The target is a ubiquitin-conjugating enzyme C-terminal fungi domain-containing protein from Thermoprotei, or possibly one domain of it: MSGKTRTRRVEELSVLILSMAARDLFSGVGRVLVPELEAQGFSYDEIVEALNKLREEGYTIGVVGDVIKVYFEPREGARAPSR

The starting design is a 63-residue minibinder: MSPRERRDHLKVSRILARYLSRMGRENPGARPFVKRLAQEFVDFAEARGLPRAAQLFKEVIAQ

In silico complex, binder last:
Amino acid sequence: MSGKTRTRRVEELSVLILSMAARDLFSGVGRVLVPELEAQGFSYDEIVEALNKLREEGYTIGVVGDVIKVYFEPREGARAPSR
Amino acid sequence: MSPRERRDHLKVSRILARYLSRMGRENPGARPFVKRLAQEFVDFAEARGLPRAAQLFKEVIAQ
Repeated sequence: MSGKTRTRRVEELSVLILSMAARDLFSGVGRVLVPELEAQGFSYDEIVEALNKLREEGYTIGVVGDVIKVYFEPREGARAPSR
Repeated sequence: MSPRERRDHLKVSRILARYLSRMGRENPGARPFVKRLAQEFVDFAEARGLPRAAQLFKEVIAQ
């Protein structure tokens, strides 16, 4: 197939988000800047869809301002997700 | 790099390599993207002295 579908773009973006988070780990949390994703040509709507896809796959994803936080470890607190 | 940081990086590398491998198998049109990104991580891992992580991404390239 000659062109990218939206589904493929979102899948590639999901992997790109994980890859960028992997390069900026601090205590098991990766940080990704939304402006950096937009500079690569992804729209805000595509970014939101990719984050929702990652959440559906079991990642904990927070967004504070322009910073996406990807938690690769179980959340601190009462009950761990491993239950 | 601390022992904890090395372990965290390897855990994340296994996750990422699995995603890339699946993408390349399920979407042949994405193989150039998959290989390019995997090579970047081989280079990143080798520069940091992380041979196990580098091997994971070399296997993605070879599939």

The site centers on a helical stretch of the target carrying R8, E11, E12, V15, L16, L18, S19, A22 and R23. Helical K53 and E57 and loop residues L25, S27, G28, Y59 and F72 complete it. The binder faces this surface with two helices. All structures and outcomes here are computed, so each change in binding is a prediction rather than a measurement. Every mutant is made from, and compared with, the current lead, which at first is the starting design.

## Mutant 1: L16N and L37R

Q: Do L16N and L37R together affect how the binder binds the target?

A: They seem to: predicted binding weakens. Binder L16, on the first helix, rests against target L18, and binder L37, on the second, against target V15 and S19. The mutant cannot be placed reliably on the target. Losing nonpolar contact on both helices is a plausible cause, though the two effects cannot be separated. The starting design stays.

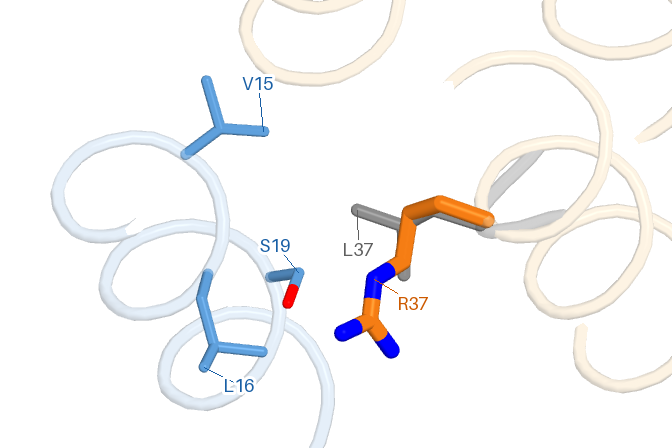
L37R, overlaid on the earlier design's pose, with the old side chain gray, the new one orange and target V15, L16 and S19 blue. These views use one predicted model apiece and draw its polar contacts as dashes; a bond that most other predictions lack is treated as absent in the text.

## Mutant 2: Y19H

Q: Is Y19H positive, negative or null for predicted affinity?

A: Positive, most likely, and by a wide margin. On the first helix, binder Y19 touches target V15, L18, E57 and Y59 and hydrogen-bonds to E57. Histidine keeps the L18 contact and bonds to Y59 instead. The smaller ring may fit well enough to outweigh two losses: binder R22's salt bridge to target E57 and binder N27's hydrogen bond to target E11. Y19H is carried forward.

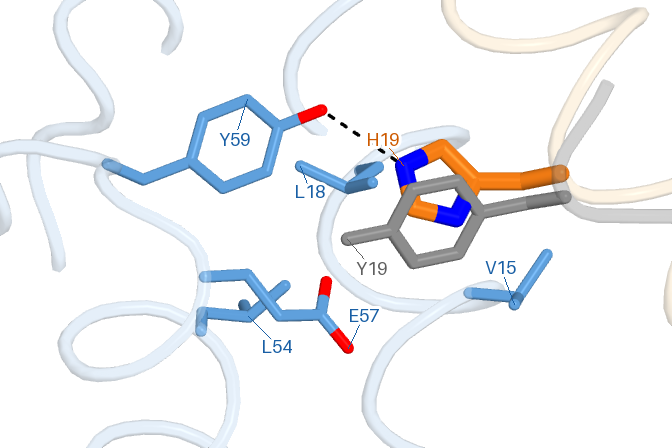
Y19H among target V15, L18, L54, E57 and Y59.

## Mutant 3: L16N and M23K

Q: Where does the mutant with L16N and M23K stand relative to the current lead?

A: Far behind it in predicted binding. In the lead's first helix, L16 meets target S19, and M23 lies along target E11, E12 and V15. No dependable bound arrangement emerges for the mutant. L16N is common to both mutants that have behaved this way, which casts suspicion on it without isolating it. Neither mutation is kept.

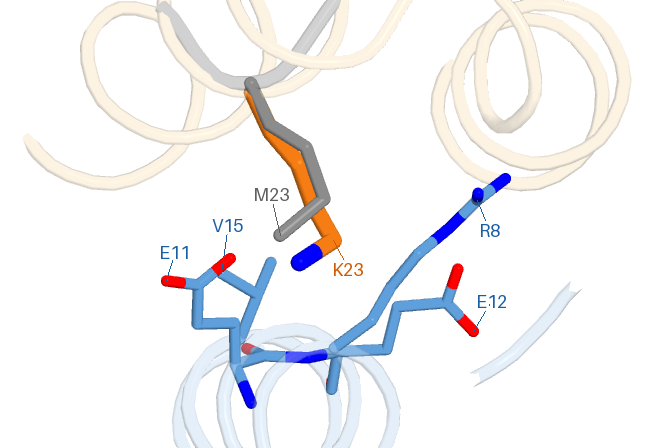
M23K, overlaid on the earlier design's pose, near target R8, E11, E12 and V15.

## Mutant 4: K11R and M23K

Q: Does pairing K11R with M23K affect binding?

A: It seems to: modelled binding improves. Binder K23 replaces methionine's packing with salt bridges to target E11 and E57. Earlier on that helix, R11 loses lysine's salt bridge to target E73 and only grazes G28, F72 and E73. Binder D8 gains a hydrogen bond to the target G28 backbone and binder I15 reaches target F72, while binder L20 leaves target V15. A positive charge between two glutamates is an appealing explanation, but neither mutation is tested alone. Both join the current lead.

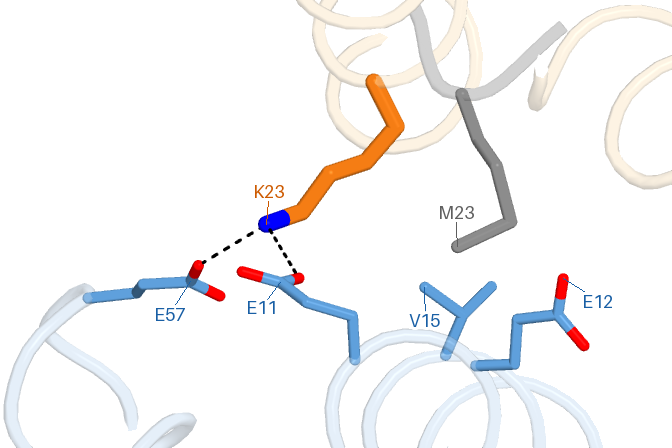
M23K beside target E11, E12, V15 and E57.

## Mutant 5: V12F

Q: How does V12F rate for predicted affinity: positive, negative or null?

A: Strongly negative, most likely. Binder V12, on the first helix, nestles among target A22, L25 and F72. With phenylalanine there, the binder's placement becomes uncertain. Both residues are hydrophobic, so the ring is probably too bulky for the space. V12 stays.

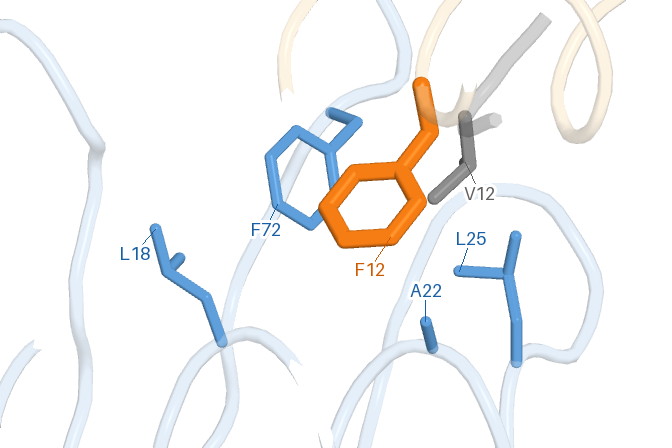
V12F among target L18, A22, L25 and F72.

## Mutant 6: H19R

Q: How does the H19R mutant compare with the current lead?

A: It falls far behind in computed binding. Binder H19 sits against target L18 and Y59 and hydrogen-bonds to the latter. Arginine forms a salt bridge with target E57 instead, and the binder shifts, parting its D8 from target G28 and its I15 from target F72. The new charge pair apparently cannot make up for the disturbed fit. H19 stays.

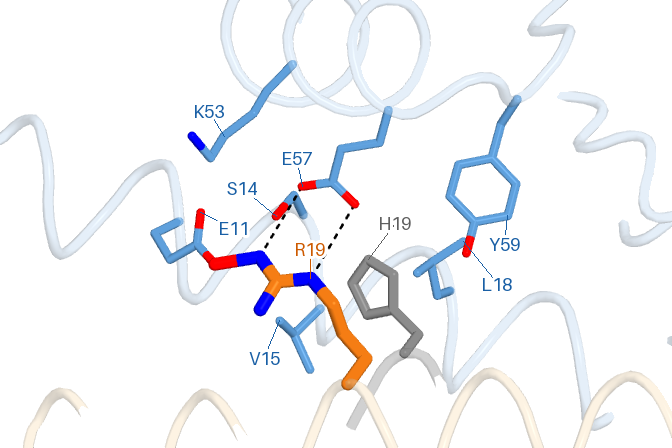
H19R with target V15, L18, K53, E57 and Y59 among its surroundings.

## Mutant 7: I15E

Q: Does I15E change how the binder holds the target?

A: It seems to: predicted binding weakens sharply. Binder I15, on the first helix, leans on target Y59 and F72. Glutamate only brushes Y59, and binder R22 loses a salt bridge to target E57 that is present in the current lead. A carboxylate is presumably a poor partner for this aromatic patch. The mutation is dropped.

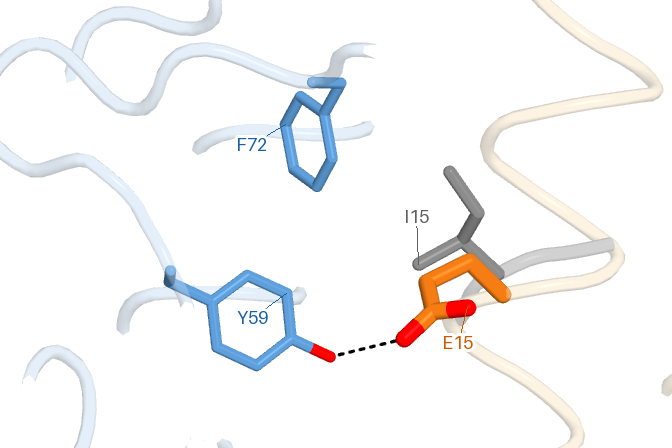
I15E next to target Y59 and F72.

## Mutant 8: F41N

Q: Is F41N positive, negative or null for modelled affinity?

A: Positive, most likely. On the second helix, binder F41 covers target S19, A22 and R23, whereas asparagine hydrogen-bonds to S19. Binder L37 gains contact with target V15 and L16, although binder R22's salt bridge to target E57 goes. A small polar residue may suit the serine and let the helix settle closer. This mutant becomes the current lead.

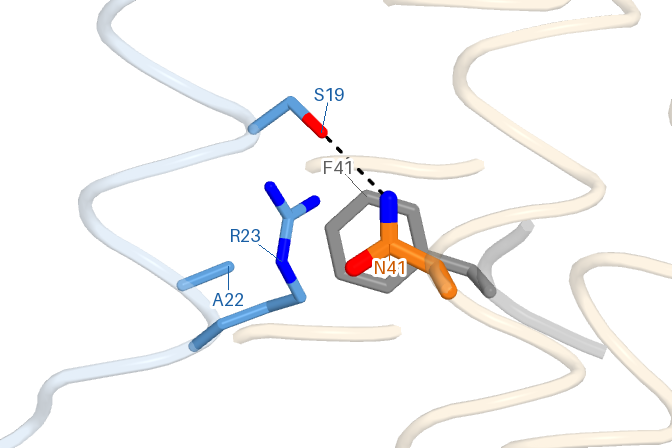
F41N facing target S19, A22 and R23.

## Mutant 9: L37I

Q: Where does L37I place the binder relative to the current lead?

A: About level in predicted binding. Binder L37 touches target V15 and L16, and isoleucine retains only V15. This suggests that the contact with target L16 is dispensable while a hydrophobic residue covers V15. The lead keeps L37.

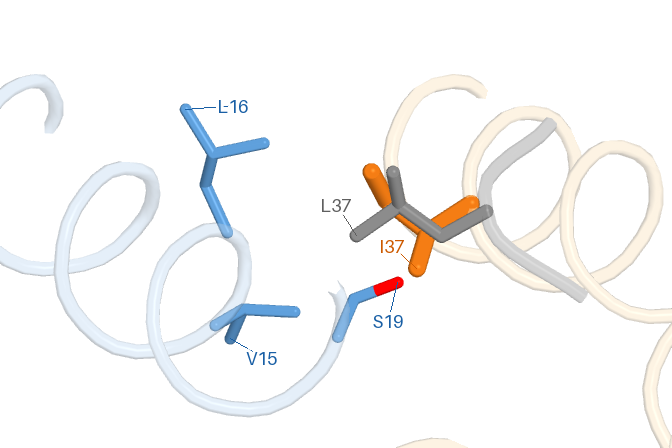
L37I near target V15, L16 and S19.

## Mutant 10: F33H

Q: Does F33H affect predicted binding?

A: It doesn't appear to. Binder F33, on the second helix, lies over target E12 and V15. Histidine stays against E12 and hydrogen-bonds to its backbone, but leaves V15. The polar gain may offset the nonpolar loss. F33 is retained.

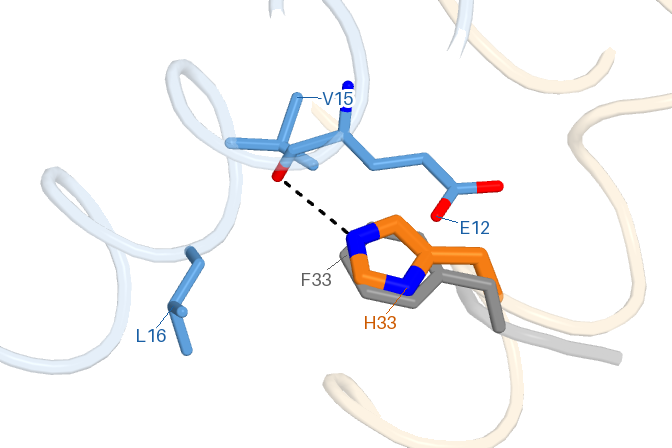
F33H beside target E12, V15 and L16.

## Mutant 11: L16H and F33Y

Q: Are L16H and F33Y together positive, negative or null for expected affinity?

A: Most likely negative, by a large margin. Binder H16 keeps leucine's contacts with target L18 and S19 and adds A22. Binder Y33 keeps target E12 and V15 and bonds to the E12 backbone. Binder R22 regains target E57, while binder N41 loses its hydrogen bond to target S19. These contacts do not readily explain so large a drop, though burying a polar histidine could contribute. Both mutations are dropped.

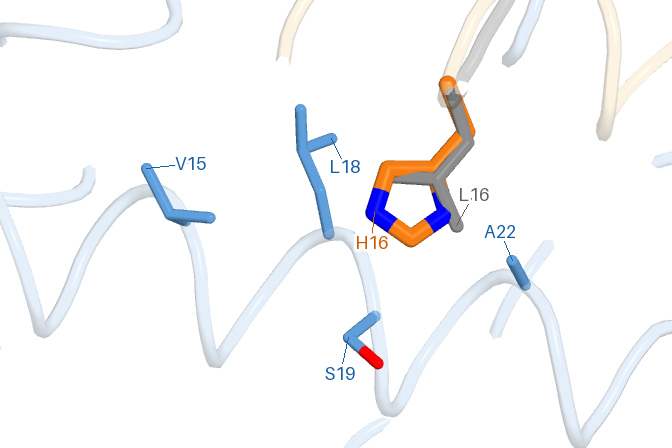
L16H among target V15, L18, S19 and A22.

## Mutant 12: G29E

Q: Where does the G29E mutant stand against the current lead?

A: Roughly level in modelled binding. Early in the second helix, the backbone of binder G29 hydrogen-bonds to target R8. Glutamate makes a salt bridge to the same arginine, perhaps exchanging one polar link for another of similar worth. G29 stays.

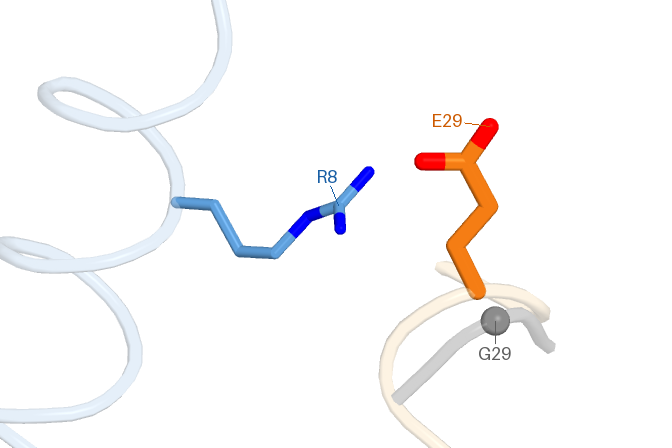
G29E with target R8.

## Mutant 13: I15L and L37N

Q: Does combining I15L with L37N affect binding?

A: It seems to: computed binding weakens. Binder I15 rests on target F72, whereas leucine only skims Y59 and F72. Binder N37 keeps target V15 and trades target L16 for a hydrogen bond to S19. Binder N27 gains a bond to target E11, but binder K23 no longer packs against that glutamate, and binder D8 releases target G28. Looser packing may outweigh the new bonds, with either mutation responsible. The lead is unchanged.

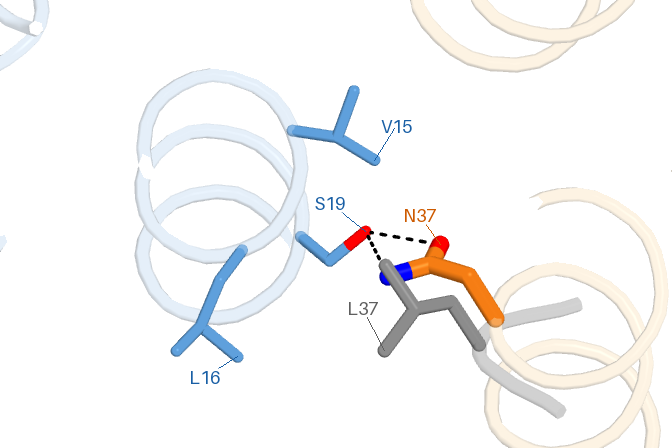
L37N near target V15, L16 and S19.

## Mutant 14: H19F and F33D

Q: How do H19F and F33D together rate for predicted affinity?

A: Strongly negative, most likely. Binder F19 keeps target V15, L18 and Y59 and adds L54, but cannot make histidine's hydrogen bond to Y59. Binder D33 gives up the ring's packing and puts a negative charge near target E12. Binder L20 gains target V15, while binder D8 loses target G28. Repulsion, the missing bonds or both could explain the drop. Neither mutation is kept.

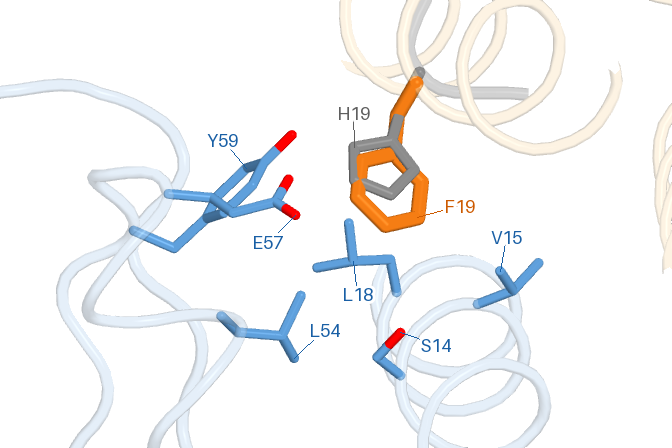
H19F among target S14, V15, L18, L54, E57 and Y59.

## Mutant 15: S21A and L37I

Q: How does the mutant with S21A and L37I compare with the current lead?

A: About level in predicted binding. Binder position 21, on the first helix, makes no lasting contact with the target as either serine or alanine. Binder I37 again holds target V15 and lets go of target L16. Since L37I alone changes little, S21A is probably neutral too. The lead is unchanged.

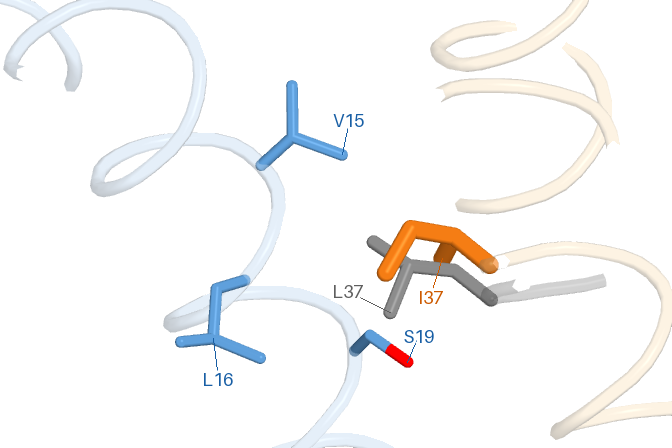
L37I alongside target V15, L16 and S19.

## Mutant 16: D8K and L16I

Q: Do D8K and L16I together affect how the binder binds?

A: They seem to: predicted binding weakens. On the first helix, K8 loses aspartate's hydrogen bond to the target G28 backbone and makes only glancing contact with target L25, S27, G28 and E73. Binder I16 keeps target L18 but exchanges S19 for A22 and F72, while binder V12 loses A22. Binder H9, L20 and N41 gain contacts with target L25, V15 and the S19 backbone, respectively. The losses at binder positions 8 and 12 may count for more, though neither mutation is isolated. Both are dropped.

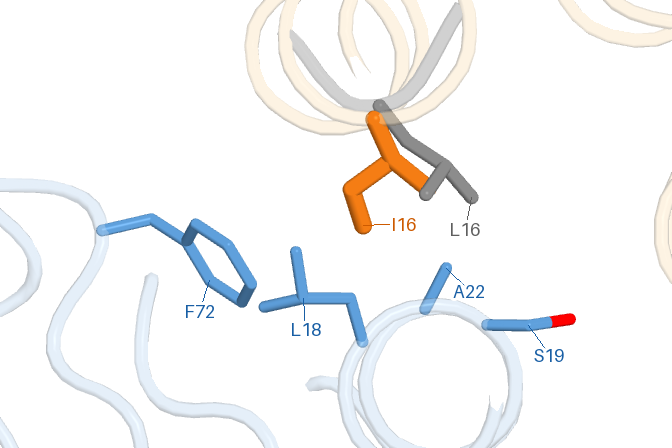
L16I among target L18, S19, A22 and F72.

## The design and the site

The best design overall is mutant 8, which carries K11R, Y19H, M23K and F41N: MSPRERRDHLRVSRILARHLSRKGRENPGARPFVKRLAQENVDFAEARGLPRAAQLFKEVIAQ

It is predicted to bind far better than the starting design, and its interface is modelled with confidence.

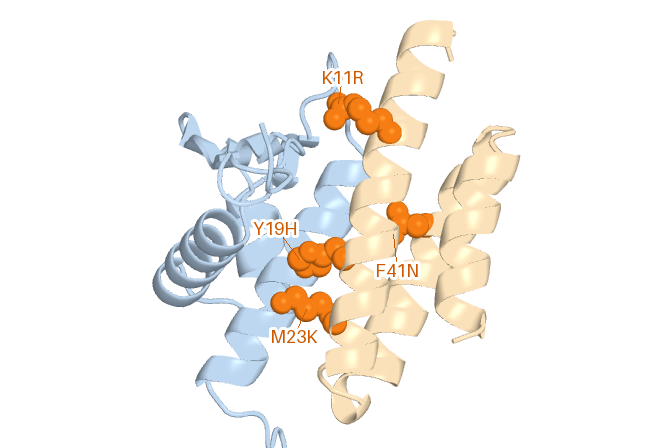
The final complex, with the target pale blue, the binder pale orange and the side chains that differ from the start as orange spheres.

On the binder's first helix, the predictions favor compact hydrophobic residues: V12 against target A22, L25 and F72, I15 against target F72, and L16 against target L18 and S19. Polar residues flank this core. Binder D8 bonds to the target G28 backbone, and binder H19, the largest single gain, combines a small ring with a hydrogen bond to target Y59. Binder K23 pairs with target E11 and E57, though its benefit is seen only alongside R11.

On the second helix, they favor a small polar N41 facing target S19, leucine or isoleucine at 37 over target V15, and phenylalanine or histidine at 33 beside target E12. Glycine and glutamate at 29 serve about equally against target R8. Binder E40 and F44 engage target R23 but are untested.

The predictions argue against a bulky ring at binder position 12, a negative charge at 15 and arginine at 19. On the less direct evidence of paired mutations, they also disfavor polar residues at 16 or 37, lysine at 8, and phenylalanine at 19 combined with aspartate at 33.